Guanylate kinase from Enterococcus is the enzyme that phosphorylates GMP to GDP. The site considered here is a patch of strands and a loop, rich in aromatic and acidic side chains and flanked by helices bearing charged residues.

The target sequence is: MNHCYLFIGPSGSGKTTLAEKAFNPEQKIISYTTRAPRENEEHGRDYYFVSKKEFKQMVNHDQFAEYDVYDDHFYGIAKSTLSEALAIGDCYDPITTTGFINLYRVFGEQMVPIWINISRETMITRLEKRASAGDLERRLAIFQEDQESLERLKKFPNLIEIDGETSLDSMLSQLRQALK

The starting design is a helical minibinder of 70 residues: VFEAIFRRFRRRVPEENFKALRRRLPKEELEAFRQGFAEAGGDEEKREEAERALYSFMVTAYLDFQEELD

Computed backbone of the complex, before any changes:
Amino acid sequence: MNHCYLFIGPSGSGKTTLAEKAFNPEQKIISYTTRAPRENEEHGRDYYFVSKKEFKQMVNHDQFAEYDVYDDHFYGIAKSTLSEALAIGDCYDPITTTGFINLYRVFGEQMVPIWINISRETMITRLEKRASAGDLERRLAIFQEDQESLERLKKFPNLIEIDGETSLDSMLSQLRQALK
Amino acid sequence: VFEAIFRRFRRRVPEENFKALRRRLPKEELEAFRQGFAEAGGDEEKREEAERALYSFMVTAYLDFQEELD
Repeated sequence: MNHCYLFIGPSGSGKTTLAEKAFNPEQKIISYTTRAPRENEEHGRDYYFVSKKEFKQMVNHDQFAEYDVYDDHFYGIAKSTLSEALAIGDCYDPITTTGFINLYRVFGEQMVPIWINISRETMITRLEKRASAGDLERRLAIFQEDQESLERLKKFPNLIEIDGETSLDSMLSQLRQALK
Repeated sequence: VFEAIFRRFRRRVPEENFKALRRRLPKEELEAFRQGFAEAGGDEEKREEAERALYSFMVTAYLDFQEELD
């Protein structure tokens, strides 16, 4: 049985870096977005770029397993995208706790939550080094919401917890051992 | 309950757009969501369904709001 590995954790946890180290780029789930593509982005590779009208039509026809709004743009994961990816092999995506729960409701135990645990102190230190200070207060509020979400994840029997305070190599070792 | 869900949504959109959306939300539909929470009582599964329904309603209402502006 093929699985989708969903990497969850606060900003600064290293979830994206770990995911990219553990999986090949072609294994990443491609989401839909209403955001305009950036200079180096390509439809069908980075995102499926759609209009708000097209996005709304997909919502009305129940085509998304998960959708949400981030930074005033809409994002969604189509049911068909996940079905087709799982037919080919294992896949992955960095996601929120709520996003994972929505996907699990549709696809069940094929959705494997991977929580990257860091302390509030570590998150603050890492965000300050990245010079994204204009949004620090907002990111700390999101961090609080993410910590509350870990308790929601603990009820899922397939949860994998990774100690994000350790090196990337250690995190990879923890993940590979949990996956066997 | 409603305030936590509104707070989550509020952080993801411009403040002025959230205020405009909040004024447009029909009171009768919000009351239906309040009734759904009351009917769930202590049932964790029904409460989670009510929370998802409200949040999805917020996202969909915002999508409609933005499409009308275009």

The binder's first helix and the following loop meet the target from Asp68 to Asp72, while its fourth helix lies across target Tyr67, Phe74, Lys52 and Lys56. All structures and effects on binding are predicted rather than measured, and may be mistaken. Mutated residues always belong to the binder, and their contact partners to the target.

The first variant changes leucine 63 to glutamine. This fourth-helix leucine nestles among target Lys52, Phe55, Lys56 and Phe74. The variant scores below the starting design and is set aside. Glutamine keeps only the Phe74 contact, suggesting that a polar amide suits this largely nonpolar niche poorly.

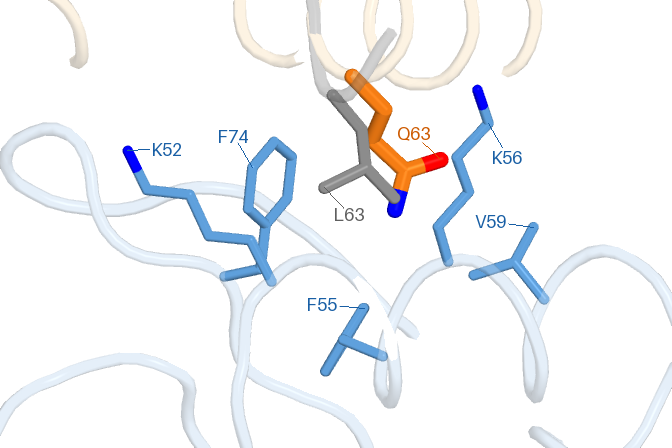
Leucine 63 to glutamine near target Lys52, Phe55, Lys56 and Phe74, with the old side chain gray, the new orange and target residues blue. In every panel, a dashed line is a polar contact in that particular model; only those that persist from model to model count as bonds in the text.

Next come three fourth-helix mutations: tyrosine 55 to phenylalanine, valine 59 to threonine and tyrosine 62 to phenylalanine. The tyrosines hydrogen-bond to target Asp68 and Asp72 respectively, and the valine touches Tyr67, Asp68 and Phe74. The combination scores about level with the starting design, which stays. Both hydroxyl bonds disappear, but all three positions still touch target aromatic rings, and binder Asn17 bonds to Asp72, perhaps compensating.

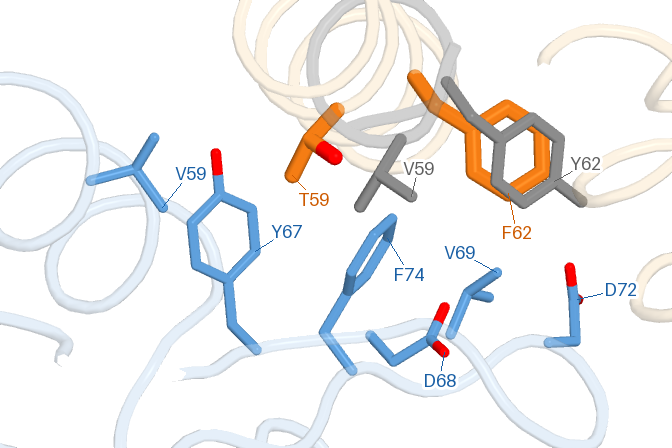
Valine 59 to threonine and tyrosine 62 to phenylalanine, near target Tyr67, Asp68, Asp72 and Phe74.

Changing aspartate 64 to glutamate lengthens a side chain that forms a salt bridge with target Lys56. The score is essentially unchanged, so aspartate remains. Glutamate rests against the lysine without the bridge, which may therefore matter little.

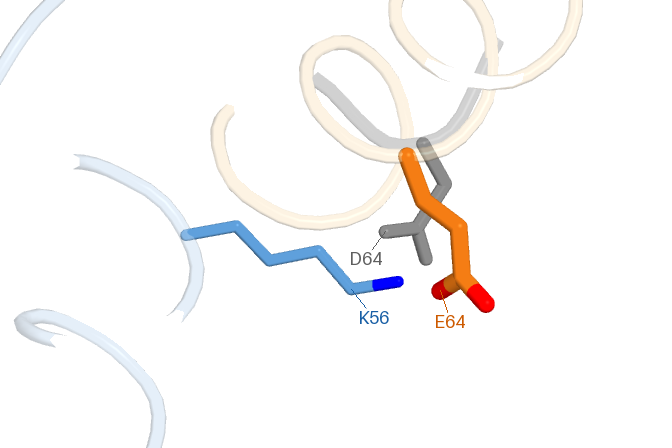
Aspartate 64 to glutamate beside target Lys56.

Another variant pairs tyrosine 62 to phenylalanine with glutamine 66 to leucine. Both original residues hydrogen-bond to target Asp72, and the glutamine also to Lys52. It scores above the starting design and becomes the best design so far. Phe62 lies against target Val69 and Phe74, and Leu66, one turn along, against Lys52, Asp72 and Phe74. Together they probably bury the target's ring more fully, though neither mutation is tested alone.

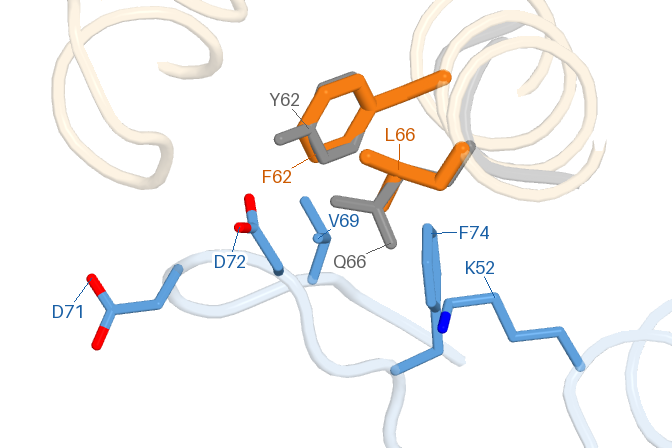
Tyrosine 62 to phenylalanine and glutamine 66 to leucine, near target Lys52, Val69, Asp72 and Phe74.

In the first helix, phenylalanine 6 to leucine alters a residue with no lasting target contact. This scores above the best design so far and is carried forward. Leucine makes no lasting contact either, so the interface does not explain the gain.

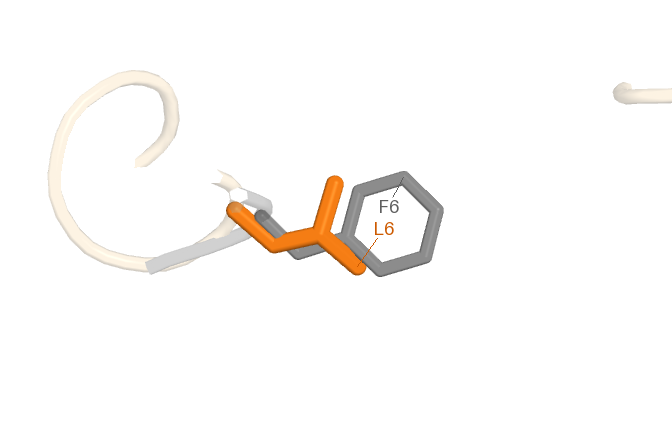
Phenylalanine 6 to leucine, with no target residue near enough to show.

Arginine 12 to glycine is then combined with leucine 66 to glutamine. The arginine, ending the first helix, forms a salt bridge with target Asp68 and a backbone bond with Asp71; the leucine touches Lys52, Asp72 and Phe74. The pair scores far below the best design so far. Gly12 bonds to the backbones of Asp71 and Asp72, while Gln66 trades Phe74 for polar contacts. Lost packing, the lost bridge or both could be responsible.

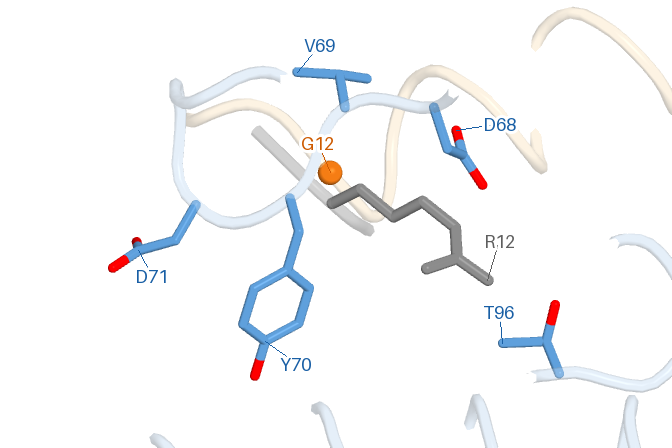
Arginine 12 to glycine near target Asp68, Val69, Tyr70 and Asp71.

The next variant has serine 56 to proline and valine 59 to threonine. The serine grazes target Tyr67, and the valine now touches Tyr67, Val69 and Phe74. Its score falls far below that of the best design so far. Proline makes little contact, and threonine loses Val69. Since threonine was tolerated in an earlier combination, suspicion falls on proline, which interrupts a helix's hydrogen bonding.

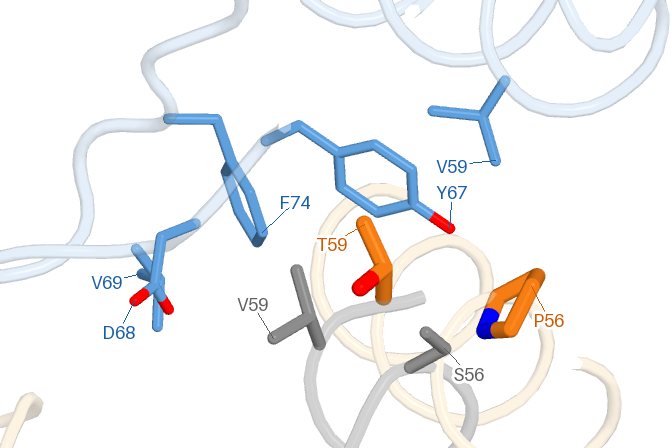
Serine 56 to proline and valine 59 to threonine, near target Tyr67, Val69 and Phe74.

Three mutations follow together: arginine 12 to glycine, proline 14 to serine and serine 56 to alanine. The arginine pairs with target Asp68, the loop proline leans on Asp71 and Asp72, and the serine skims Tyr67. This variant scores above the best design so far and replaces it. Gly12 bonds to the backbones of Asp71 and Asp72, Ser14 to Asp72 through both backbone and side chain, and the Ala56 backbone to Tyr67. Binder Arg8 also gains target Glu66 and the Tyr67 backbone. This network plausibly outweighs the lost salt bridge, but no single mutation can take the credit.

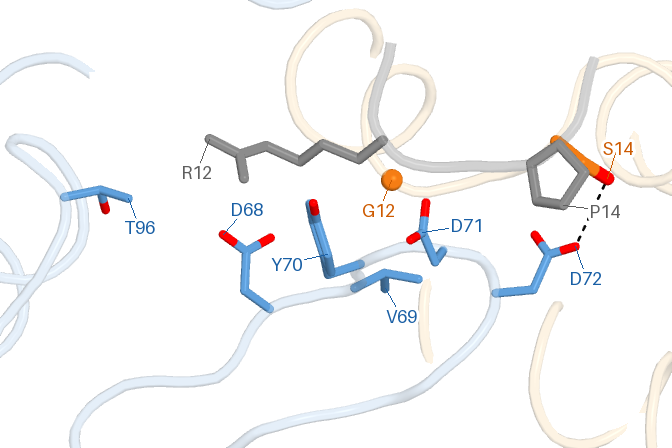
Arginine 12 to glycine and proline 14 to serine, near target Asp68, Asp71 and Asp72.

Valine 13 to alanine trims a loop residue that only brushes target Val69 and Asp72. The result scores below the best design so far. Alanine's contacts are equally faint, so the cause is probably indirect: binder Ala56 loses its bond to Tyr67, and Phe62 its contact with Asp72.

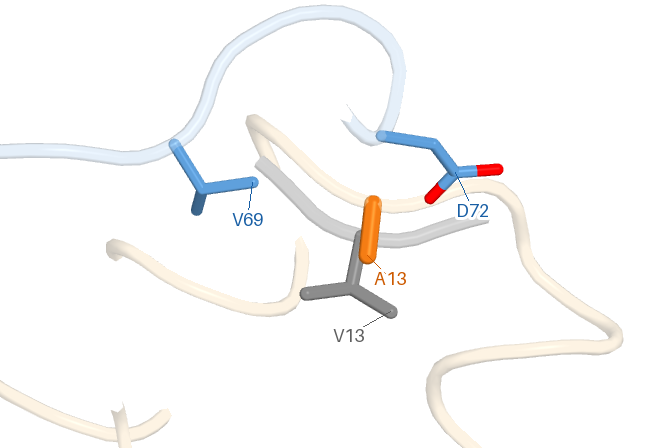
Valine 13 to alanine beside target Val69 and Asp72.

Leucine 63 to arginine replaces the side chain lying against target Lys52, Lys56 and Phe74. It scores far below the best design so far, and the binder cannot be placed reliably. A positive charge between two lysines is a likely difficulty.

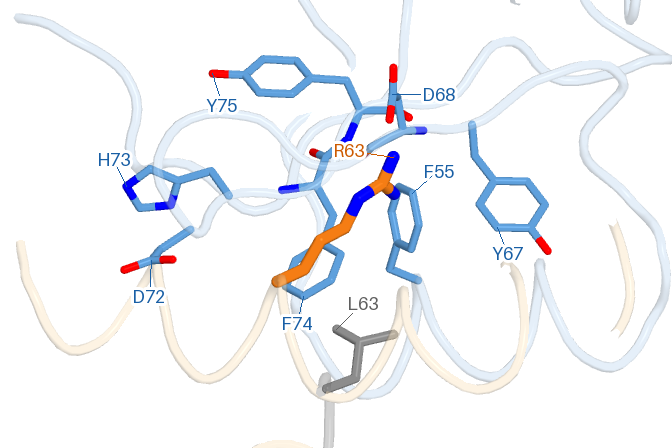
Leucine 63 to arginine, overlaid on the earlier design's pose, near target Phe55, Tyr67 and Phe74.

Its neighbor is changed next, phenylalanine 62 to arginine, where the ring covers target Val69, Asp72 and Phe74. The variant scores far below the best design so far. Arginine gains a salt bridge to Asp72 and still touches Phe74, but leaves Val69, and binder Leu66 slips off Phe74. The charge pair apparently cannot repay the lost packing.

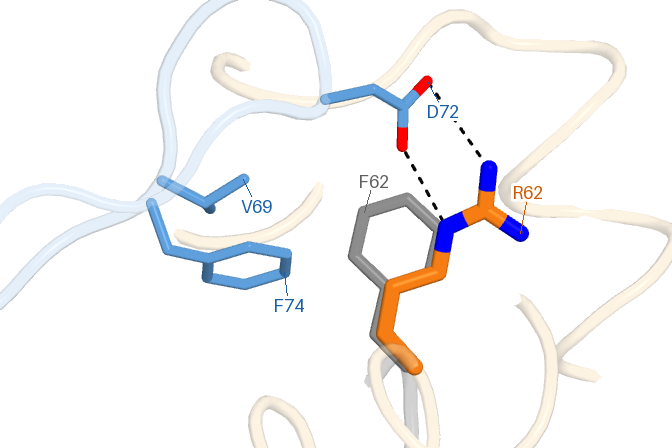
Phenylalanine 62 to arginine near target Val69, Asp72 and Phe74.

A further variant combines valine 13 to tryptophan, serine 14 to asparagine and phenylalanine 62 to valine. The original valine grazes the target, the serine bonds to Asp72, and the ring spans Val69, Asp72 and Phe74. The score lands far below the best design so far. None of the new residues holds a steady contact, suggesting that this region no longer fits, though their effects cannot be separated.

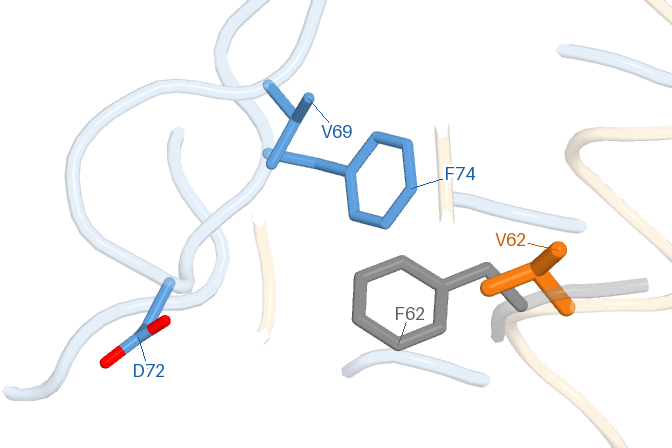
Phenylalanine 62 to valine near target Val69, Asp72 and Phe74.

Alanine 56 to arginine comes with leucine 63 to aspartate. The alanine backbone bonds to target Tyr67, and the leucine sits against Phe74 and the two lysines. This pair scores far below the best design so far, with no dependable model of the complex. Burying aspartate may be costly even near lysines, and arginine may crowd Tyr67.

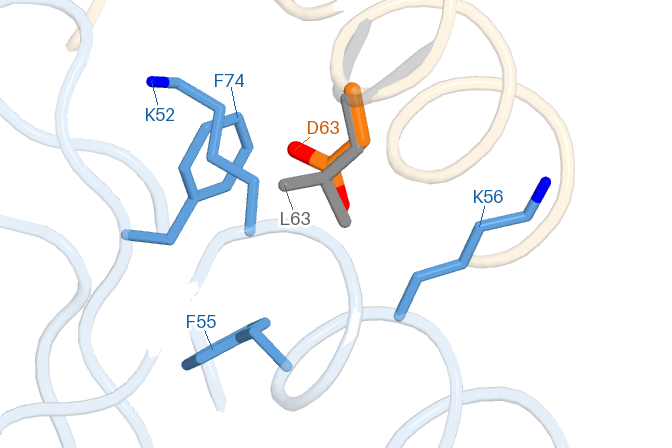
Leucine 63 to aspartate, overlaid on the earlier design's pose, near target Lys52, Lys56 and Phe74.

Glutamate 48 to tyrosine changes a fourth-helix residue that forms a salt bridge with target Arg105. It scores on a par with the best design so far and is not adopted. The ring rests against Arg105, perhaps making up for the charge pair.

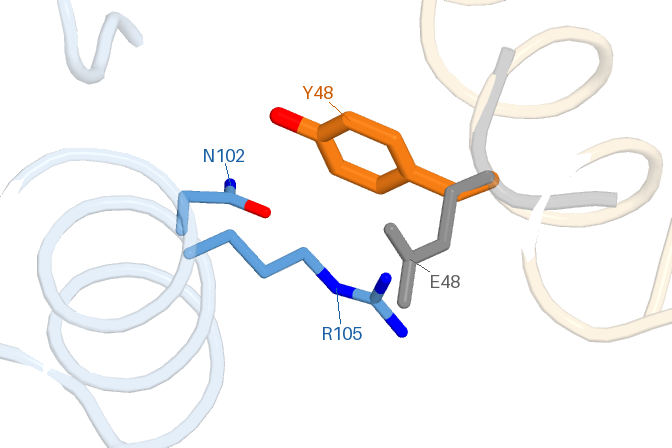
Glutamate 48 to tyrosine beside target Asn102 and Arg105.

Glycine 12 to tryptophan adds a side chain where only the backbone engages target Asp71 and Asp72. The variant scores far below the best design so far. Tryptophan keeps those bonds and reaches Val69, Tyr70 and Ile142, but binder Arg8 loses Glu66, Tyr67 and Thr98. The bulky ring seems to displace more valuable interactions than it adds.

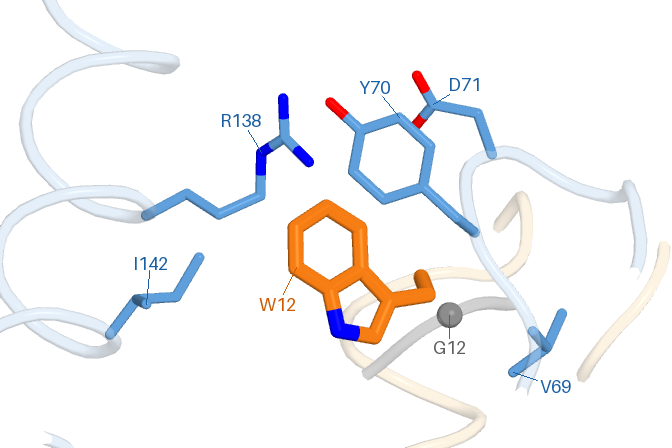
Glycine 12 to tryptophan near target Val69, Tyr70, Asp71 and Ile142.

Arginine 8 to phenylalanine, arginine 11 to methionine and leucine 63 to serine are tried together. Arg8 pairs with target Glu66 and Asp68, Arg11 pairs with Glu145, and Leu63 occupies its niche beside Phe74. The trio scores far below the best design so far. The replacements touch only Val69, Phe143 and Phe74 respectively, so lost salt bridges and reduced packing may both contribute.

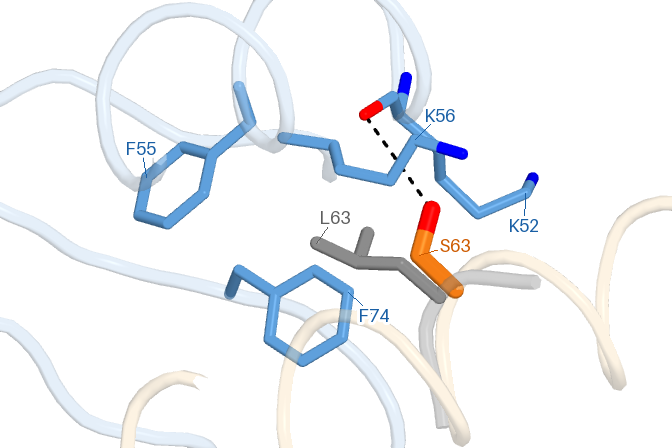
Leucine 63 to serine near target Lys52, Phe55, Lys56 and Phe74.

Leucine 63 to tyrosine puts a ring where leucine meets target Lys52, Lys56 and Phe74. Its score is far below that of the best design so far. Tyrosine retains these partners and adds Lys53, yet binder Glu48 and Glu51 lose contacts with target Arg105, which now lies near the like-charged binder Arg52. The larger residue may shift the whole helix.

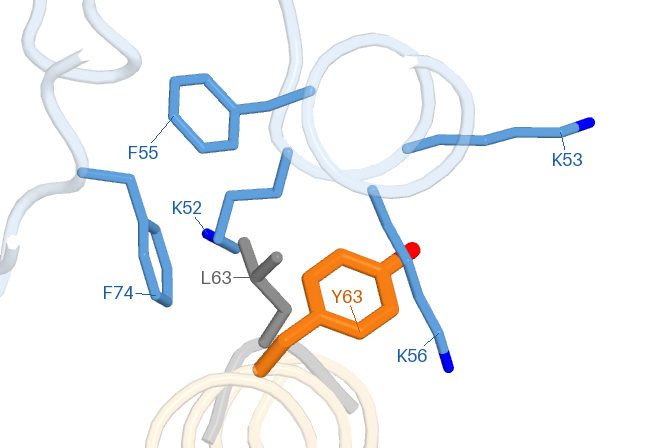
Leucine 63 to tyrosine near target Lys52, Lys53, Lys56 and Phe74.

Near the binder's C-terminus, aspartate 64 to alanine joins leucine 66 to histidine and aspartate 70 to methionine. The aspartates pair with target Lys56 and Lys52 respectively, and the leucine touches Lys52 and Phe74. This scores far below the best design so far. Both salt bridges vanish and histidine keeps only Lys52; any of these losses could contribute.

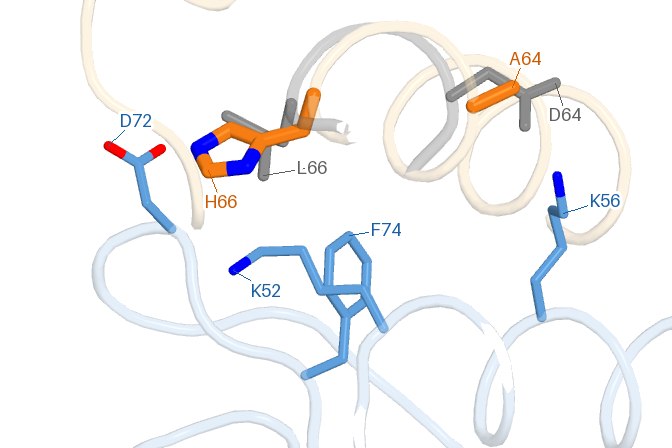
Leucine 66 to histidine and aspartate 64 to alanine, near target Lys52, Lys56 and Phe74.

The best design overall carries phenylalanine 6 to leucine, arginine 12 to glycine, proline 14 to serine, serine 56 to alanine, tyrosine 62 to phenylalanine and glutamine 66 to leucine. It scores far above the starting design, and its interface is predicted with confidence.

Its sequence is: VFEAILRRFRRGVSEENFKALRRRLPKEELEAFRQGFAEAGGDEEKREEAERALYAFMVTAFLDFLEELD

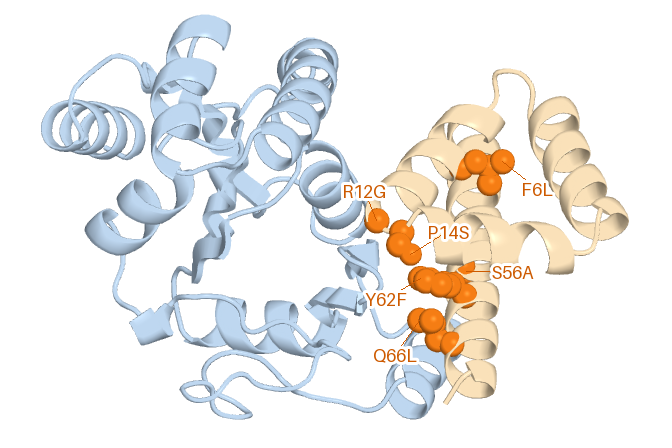
The final complex, with the target pale blue, the binder pale orange and side chains that differ from the start as orange spheres.

Against this target, the predictions favor a hydrophobic helix face around target Phe74, built from binder Val59, Phe62, Leu63 and Leu66. Leucine is preferred at position 63 over every alternative tried. Beside target Asp71 and Asp72, they favor a compact hydrogen-bonding turn of binder Gly12, Val13 and Ser14, accompanied by a small Ala56 near target Tyr67. Complementary charges surround this center: binder Arg8 and Arg11 face target Glu66, Asp68 and Glu145, while binder acids face Lys52, Lys56 and Arg105, with some latitude at binder positions 48 and 64. The predictions disfavor charged or polar residues at binder positions 62 and 63 that sacrifice packing, tryptophan at 12, tyrosine at 63 and probably proline within the fourth helix.